The target is a translation elongation factor EFTu/EF1A C-terminal domain-containing protein from the Chryseobacterium group.

Target sequence: MKQPSHFKALINYYSTEKGGLVSPISTGFRAAFQFPFELQTYIGVHIFEEEDLIFPGDSATLDIALINADSFLDKLYTGMDFEISDNSGIIANGIITNVYS

Starting nanobody, numbered sequentially along the chain: EVQLVESGGGLVQPGGSLRLSCAASGFTFEESSMSWVRQAPGKGLEWVAVILGYGGAGDYVDSVKGRFTISRDNAKKSLYLQMNSLRAEDTAVYYCARNEFGRFPGGFEKSAVRGQGTLVTVSS

A model of the two together, with the target as the first chain:
Amino acid sequence: MKQPSHFKALINYYSTEKGGLVSPISTGFRAAFQFPFELQTYIGVHIFEEEDLIFPGDSATLDIALINADSFLDKLYTGMDFEISDNSGIIANGIITNVYS
Amino acid sequence: EVQLVESGGGLVQPGGSLRLSCAASGFTFEESSMSWVRQAPGKGLEWVAVILGYGGAGDYVDSVKGRFTISRDNAKKSLYLQMNSLRAEDTAVYYCARNEFGRFPGGFEKSAVRGQGTLVTVSS
């Protein structure tokens, strides 16, 4: 089932040695996104080519779909920073480079 | 204290080129993602390009892809924007900015812009 993407971002995933990812991720990976001025985090689904992997320490441009974020979507803008976390802590940071309508 | 000083702007004809520079101090430059933003006369800030820290990748707003190249020199604490094939709509004051992830208001809000900028005017 295809999810509509809300934005494209350039994301830097921290290496394992810096406390980031411990294993590669594939499309569909879910993690919490923290945005400026917004106390609530939103789960974001990583959307990229099915056969690709993102490794600890990689950077990548990819699409994100936020879950249950309809009231927040109109606040997204190009150039907006964010952090990504999982249950181990902050695993990545990124910047929105395109917002889809 | 964070200081960002832009230079390299000027008057250029459509189709011309300019190279902007940004001298940075007061923070660990090589660890920081850096952006160029611009403000056209009477408009709000528009993000133009970003380059990640640690020799990272960059990306661009669609309107400048293929024409602009962002780069950095970590030893010189300097950020660059090579602008080719300039168009009238590229006329703006250009600012460099440090990306600030999630800890403070304003990512690329105007309050996060620290320098005076450098004016680029593209006019025949």
């Amino acid at each position: 089932m295809k999810q509509p993407s809300h934005f494209k971002a350039l994301i830097n995933y921290y290496s394992t040695e810096k406390g980031g990812l411990v294993s590669p991720i594939s499309t569909g990976f879910r993690a919490a996104f923290q945005f400026p001025f917004e106390l609530q985090t939103y789960i974001g689904v990583h959307i990229f080519e099915e056969e690709d992997l993102i490794f600890p320490g990689d950077s990548a441009t990819l699409d994100i779909a936020l879950i249950n974020a309809d009231s927040f979507l109109d606040k997204l803008y190009t150039g907006m920073d964010f952090e990504i976390s999982d249950n181990s802590g902050i695993i990545a940071n990124g910047i929105i480079t395109n917002v889809y309508s | 204290e964070v200081q960002l000083v832009e230079s390299g702007g000027g008057l250029v004809q459509p189709g011309g080129s300019l190279r902007l520079s940004c001298a940075a101090s007061g923070f660990t430059f090589e660890e920081s993602s850096m952006s160029w933003v611009r403000q056209a006369p009477g408009k709000g800030l528009e993000w133009v390009a970003v380059i990640l820290g640690y020799g990272g990748a960059g990306d661009y707003v669609d309107s400048v892809k293929g024409r602009f190249t962002i780069s950095r020199d970590n030893a010189k604490k300097s950020l660059y924007l090579q602008m080719n094939s300039l168009r009238a709509e590229d006329t703006a004051v250009y600012y460099c900015a440090r990306n600030e992830f999630g800890r403070f208001p304003g990512g690329f809000e105007k309050s996060a812009v620290r320098g005076q900028g450098t004016l680029v005017t593209v006019s025949s």

All structures and binding effects described here are computed predictions, not experimental findings.

## Mutant 1: G58T

The starting nanobody is the first reference. G58T adds a side chain to a CDR2 glycine that only grazes target L10. The edit is predicted to be neutral, and the reference stands. Threonine makes the same marginal contact, so it probably adds little.

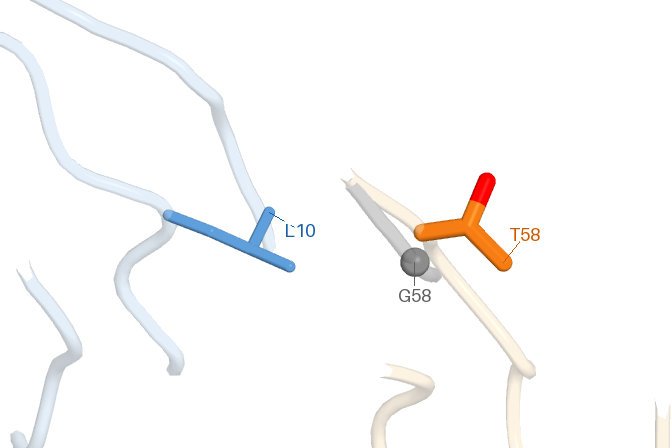
G58T near target L10, with the old side chain gray, the new one orange and target residues blue. Only one of the repeated predictions is pictured each time, with dashes for its possible hydrogen bonds; the discussion ignores those that don't recur across predictions.

## Mutant 2: F104L

F104L replaces a CDR3 ring that brushes target P36. The modelled interface holds steady, and the edit is set aside. Leucine rests against target Q34, apparently trading one minor contact for another.

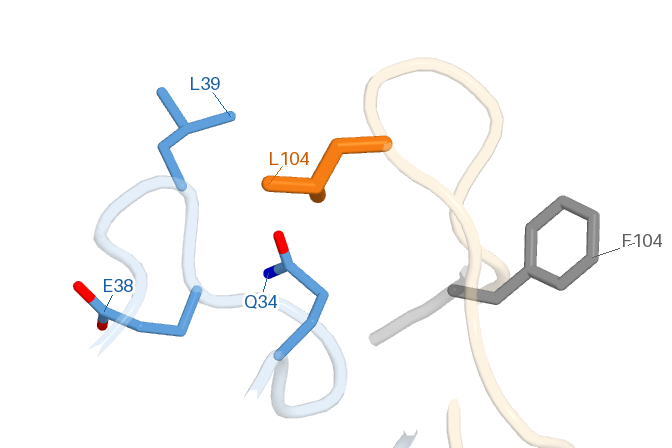
F104L with target Q34, E38 and L39, the old binder overlaid on the new pose.

## Mutant 3: E100N

E100N removes the charge from a CDR3 residue whose backbone hydrogen-bonds to target D81. This is predicted to be harmless, and the reference is unchanged. The bond survives, as expected for a main-chain interaction.

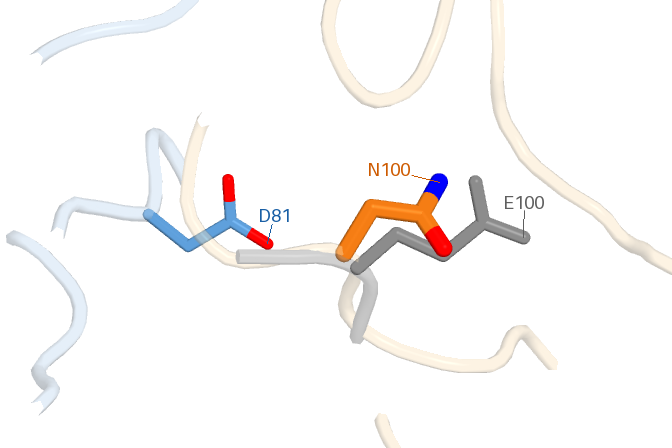
E100N beside target D81.

## Mutant 4: L52F and E109L

L52F enlarges a CDR2 leucine lying against target L10 and N12, while E109L replaces a CDR3 glutamate that skims target Y77. The pair is predicted to be tolerated, but is not adopted. F52 additionally reaches target I11 and G94, and L109 settles on Y77. Binder D59 loses its hydrogen bond to target T97, which may cancel the added packing.

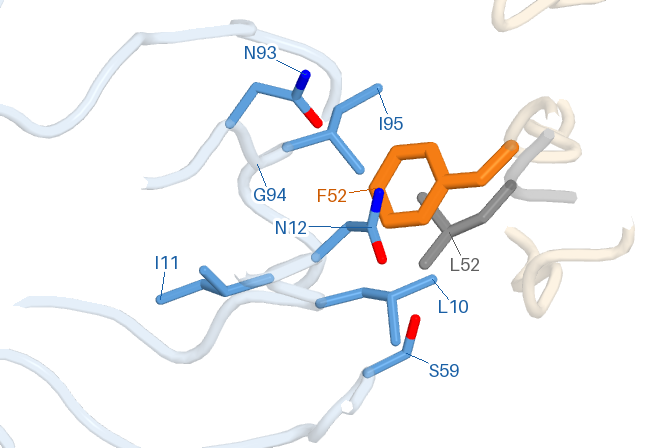
L52F among target L10, I11, N12 and G94.

## Mutant 5: F108A

F108A removes a CDR3 ring that contacts target G79 and I95. The predicted effect is neutral, leaving the reference in place. Alanine makes no lasting contact, and binder F101 stops packing against target D81, suggesting that these contacts contribute little here.

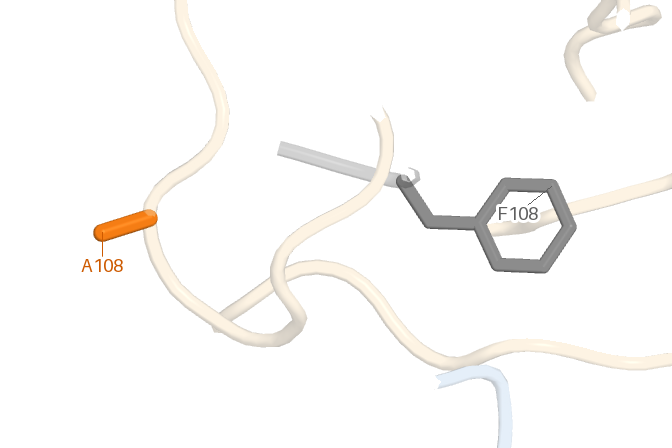
F108A, with the old binder overlaid on the new pose.

## Mutant 6: N99H

In CDR3, N99H replaces an asparagine that hydrogen-bonds to target D81. The modelled interface improves greatly, and this mutant becomes the reference. Histidine retains the bond and also packs against target D81 and I95. Binder F101 gains contact with I95, although binder E100 loses its backbone bond. The likely advantage is that one compact ring serves both an acidic partner and its hydrophobic neighbor.

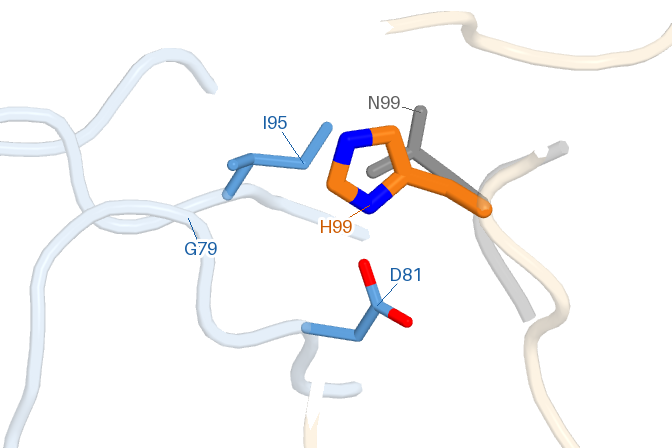
N99H with target G79, D81 and I95.

## Mutant 7: V50W

V50W puts tryptophan in place of a CDR2 valine resting on target I95. It is predicted to be severely damaging and is discarded. The nanobody cannot be placed reliably on the target, so no contacts explain the result. Plausibly, the indole is too large for the space.

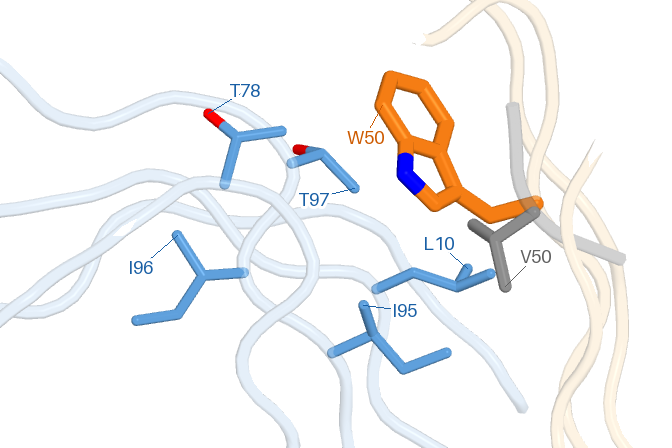
V50W with target L10, T78, I95 and T97.

## Mutant 8: H99R and G106M

H99R replaces the histidine engaging target D81 and I95, and G106M fills out a CDR3 glycine lightly touching target P36, F37 and D81. Together they are predicted to be strongly deleterious, so neither is kept. R99 forms a salt bridge with D81 and bonds to the backbone of target G94, but binder F101 loses G94 and I95. M106 makes only glancing contacts. The lost packing may outweigh the salt bridge, or the loop may need glycine's flexibility; either edit could be responsible.

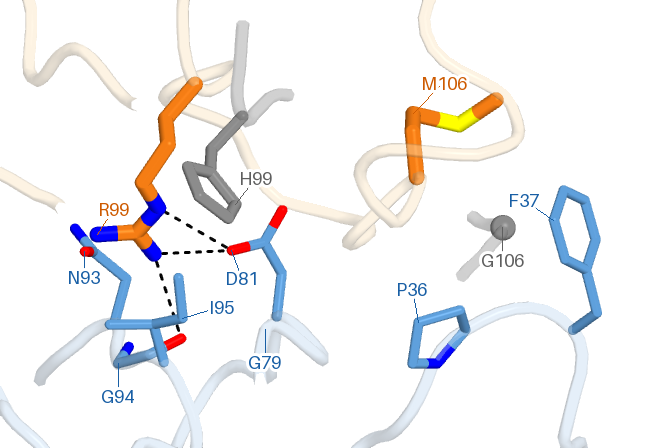
H99R and G106M with target P36, F37, D81, G94 and I95.

## Mutant 9: F108Y

F108Y adds a hydroxyl to a binder residue that now lies against target Y77 and G79, with a backbone hydrogen bond to Y77. The edit is predicted to be harmless, and the reference stays. Tyrosine holds no steady contact, and binder F101 loses target G94. As with alanine, the contacts at 108 seem dispensable.

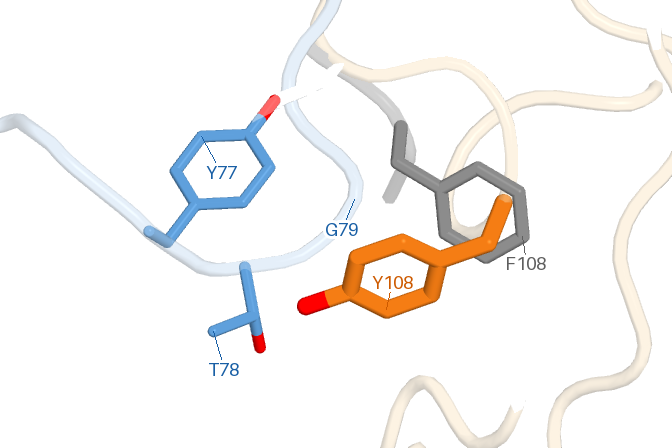
F108Y near target Y77, T78 and G79.

## Mutant 10: V50Y and L52F

V50Y and L52F enlarge the CDR2 residues touching target I95 and L10, respectively. The modelled interface deteriorates sharply, and both edits are dropped. Y50 hydrogen-bonds to target N93 and F52 spreads over more surface, but binder H99 loses I95 and binder D59 loses its bond to target T97. Since L52F is tolerated in mutant 4 and V50W is damaging alone, bulk at 50 is the likelier cause, though this pair does not isolate it.

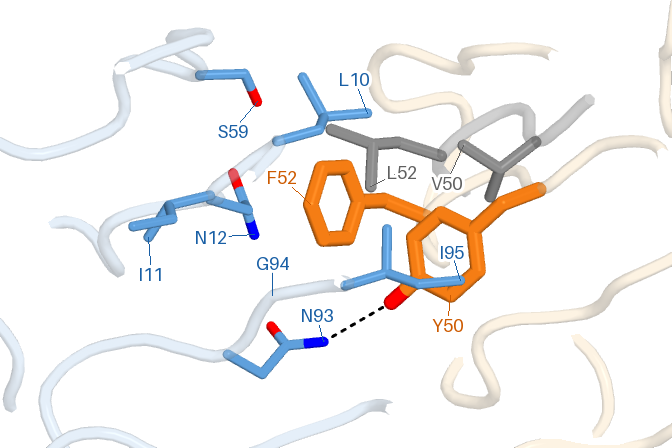
V50Y and L52F with target L10, N12, N93 and I95.

## Mutant 11: F101I and F108Y

F101I replaces a CDR3 ring spanning target D81 to E83 and N93 to I95, while F108Y again alters the residue on target Y77 and G79. The combination is predicted to be harmful and is rejected. I101 keeps only D81, E83 and N93, and Y108 bonds to the backbone of target T78. Because F108Y alone is neutral, the loss probably comes from isoleucine covering these strands less fully than a flat ring.

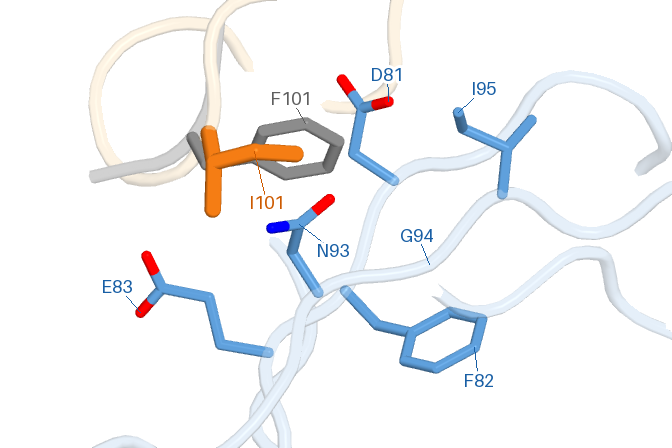
F101I over target D81 to E83 and N93 to I95.

## Mutant 12: S111F

S111F places a ring at a CDR3 position with no persistent target contact. The edit is predicted to be beneficial and joins N99H in the reference. F111 lies against target Y77 and G79, while binder R103 gains contact with target Q34, and binder K110 with Y77. Phenylalanine probably suits this patch because tyrosine offers an aromatic partner and glycine allows close approach.

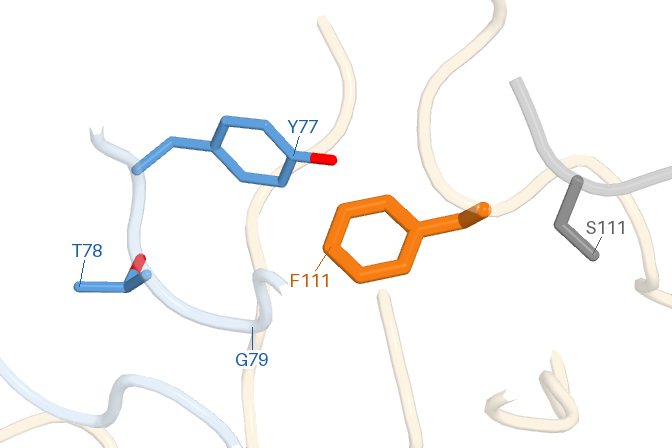
S111F with target Y77, T78 and G79.

## Mutant 13: G55N and K110R

G55N changes a CDR2 glycine that lacks stable contacts, and K110R changes the CDR3 lysine leaning on target Y77. This pair is predicted to be advantageous, and both edits enter the reference. N55 hydrogen-bonds to target S59, while R110 remains on Y77. The new bond is a plausible explanation, but neither edit is tested alone.

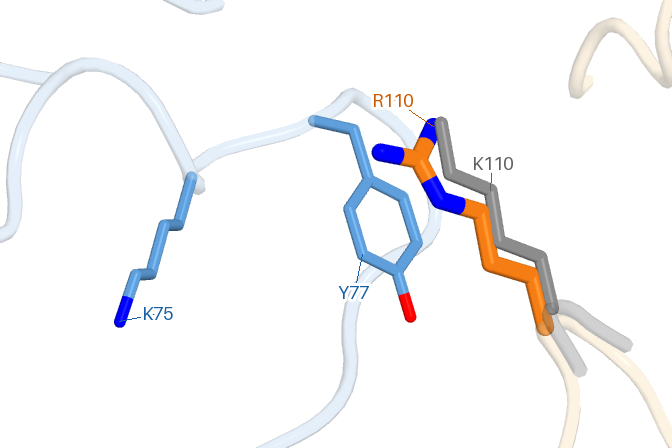
K110R beside target K75 and Y77.

## Mutant 14: P105R

P105R replaces a CDR3 proline nestled against target P36 and F37. The modelled interface neither improves nor deteriorates, so proline stays. Arginine preserves those contacts and adds a salt bridge to target D81. However, the main-chain hydrogen bond between binder R103 and target F37 disappears, perhaps offsetting the gain.

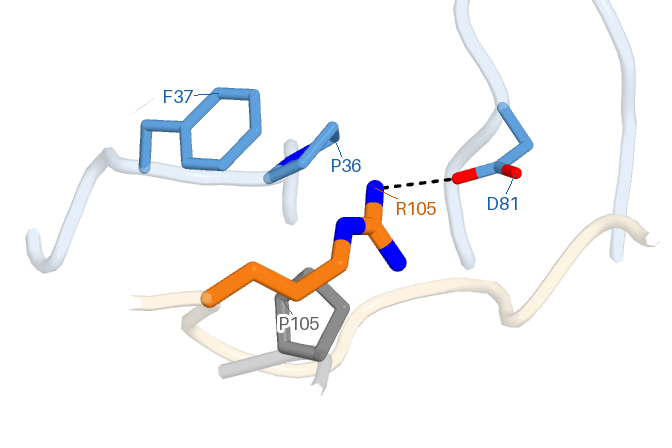
P105R with target P36, F37 and D81.

## Mutant 15: P105H and F111P

P105H alters the same proline on target P36 and F37, while F111P removes the binder ring on target Y77 and G79. The result is predicted to be highly damaging, and the reference is retained. H105 merely grazes target Q34 and L39, and P111 has no steady partner. Binder R103 loses its bond to F37, and binder R110 leaves Y77. CDR3 appears to loosen at both patches, so the blame cannot be divided.

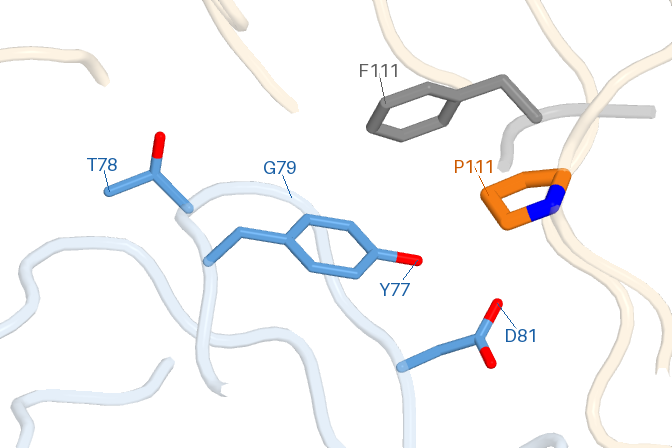
F111P near target Y77, T78, G79 and D81.

## Mutant 16: R103Y and R110K

R103Y replaces a CDR3 arginine that touches target Q34 and shares a backbone bond with target F37. R110K restores lysine at the position on target Y77. The pair is predicted to be neutral and is not carried forward. Y103 contacts target Q34 and F37 to L39, but the backbone bond goes, and binder F104 and P105 lose target L39 and P36, respectively. These changes may balance. K110 still reaches Y77, hinting that either basic residue serves.

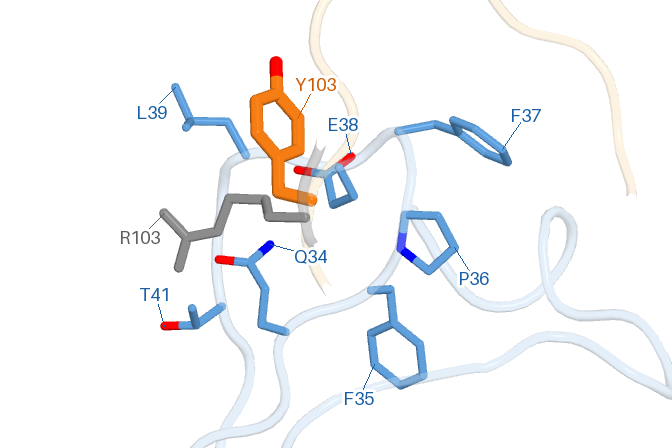
R103Y with target Q34, F37, E38 and L39.

## What the target favors

The best design is mutant 13, carrying G55N, N99H, K110R and S111F. Its interface is confidently modelled and is predicted to be far better than that of the starting nanobody.

Final sequence: EVQLVESGGGLVQPGGSLRLSCAASGFTFEESSMSWVRQAPGKGLEWVAVILGYNGAGDYVDSVKGRFTISRDNAKKSLYLQMNSLRAEDTAVYYCARHEFGRFPGGFERFAVRGQGTLVTVSS

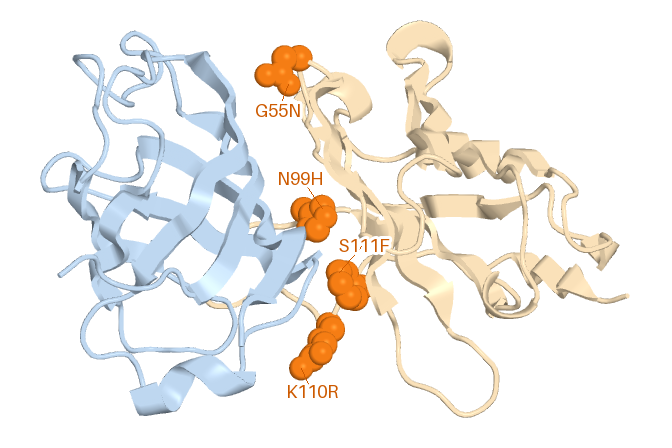
The final complex, with the target pale blue, the binder pale orange and side chains that differ from the start as orange spheres.

The predictions favor a binder centered on target D81 and I95. Histidine at binder position 99 combines hydrogen bonding with packing, phenylalanine at 101 covers the adjoining strands, and a small hydrophobic residue at 50 fits against I95. An aromatic ring at 111 extends the interface over target Y77 and G79, with a long basic side chain at 110 alongside.

Around this center, the modelled binder places W47 against target T78, G79 and T97, and bonds N55 and D59 to target S59 and T97, though their individual contributions are untested. Binder positions 58, 100, 104, 105 and 108 accept the single edits tried, without gain.

The predictions disfavor large aromatics at 50, isoleucine at 101, and the pairs H99R with G106M and P105H with F111P. Extra contacts, even salt bridges, bring no assured benefit when they come at the expense of existing packing and hydrogen bonds.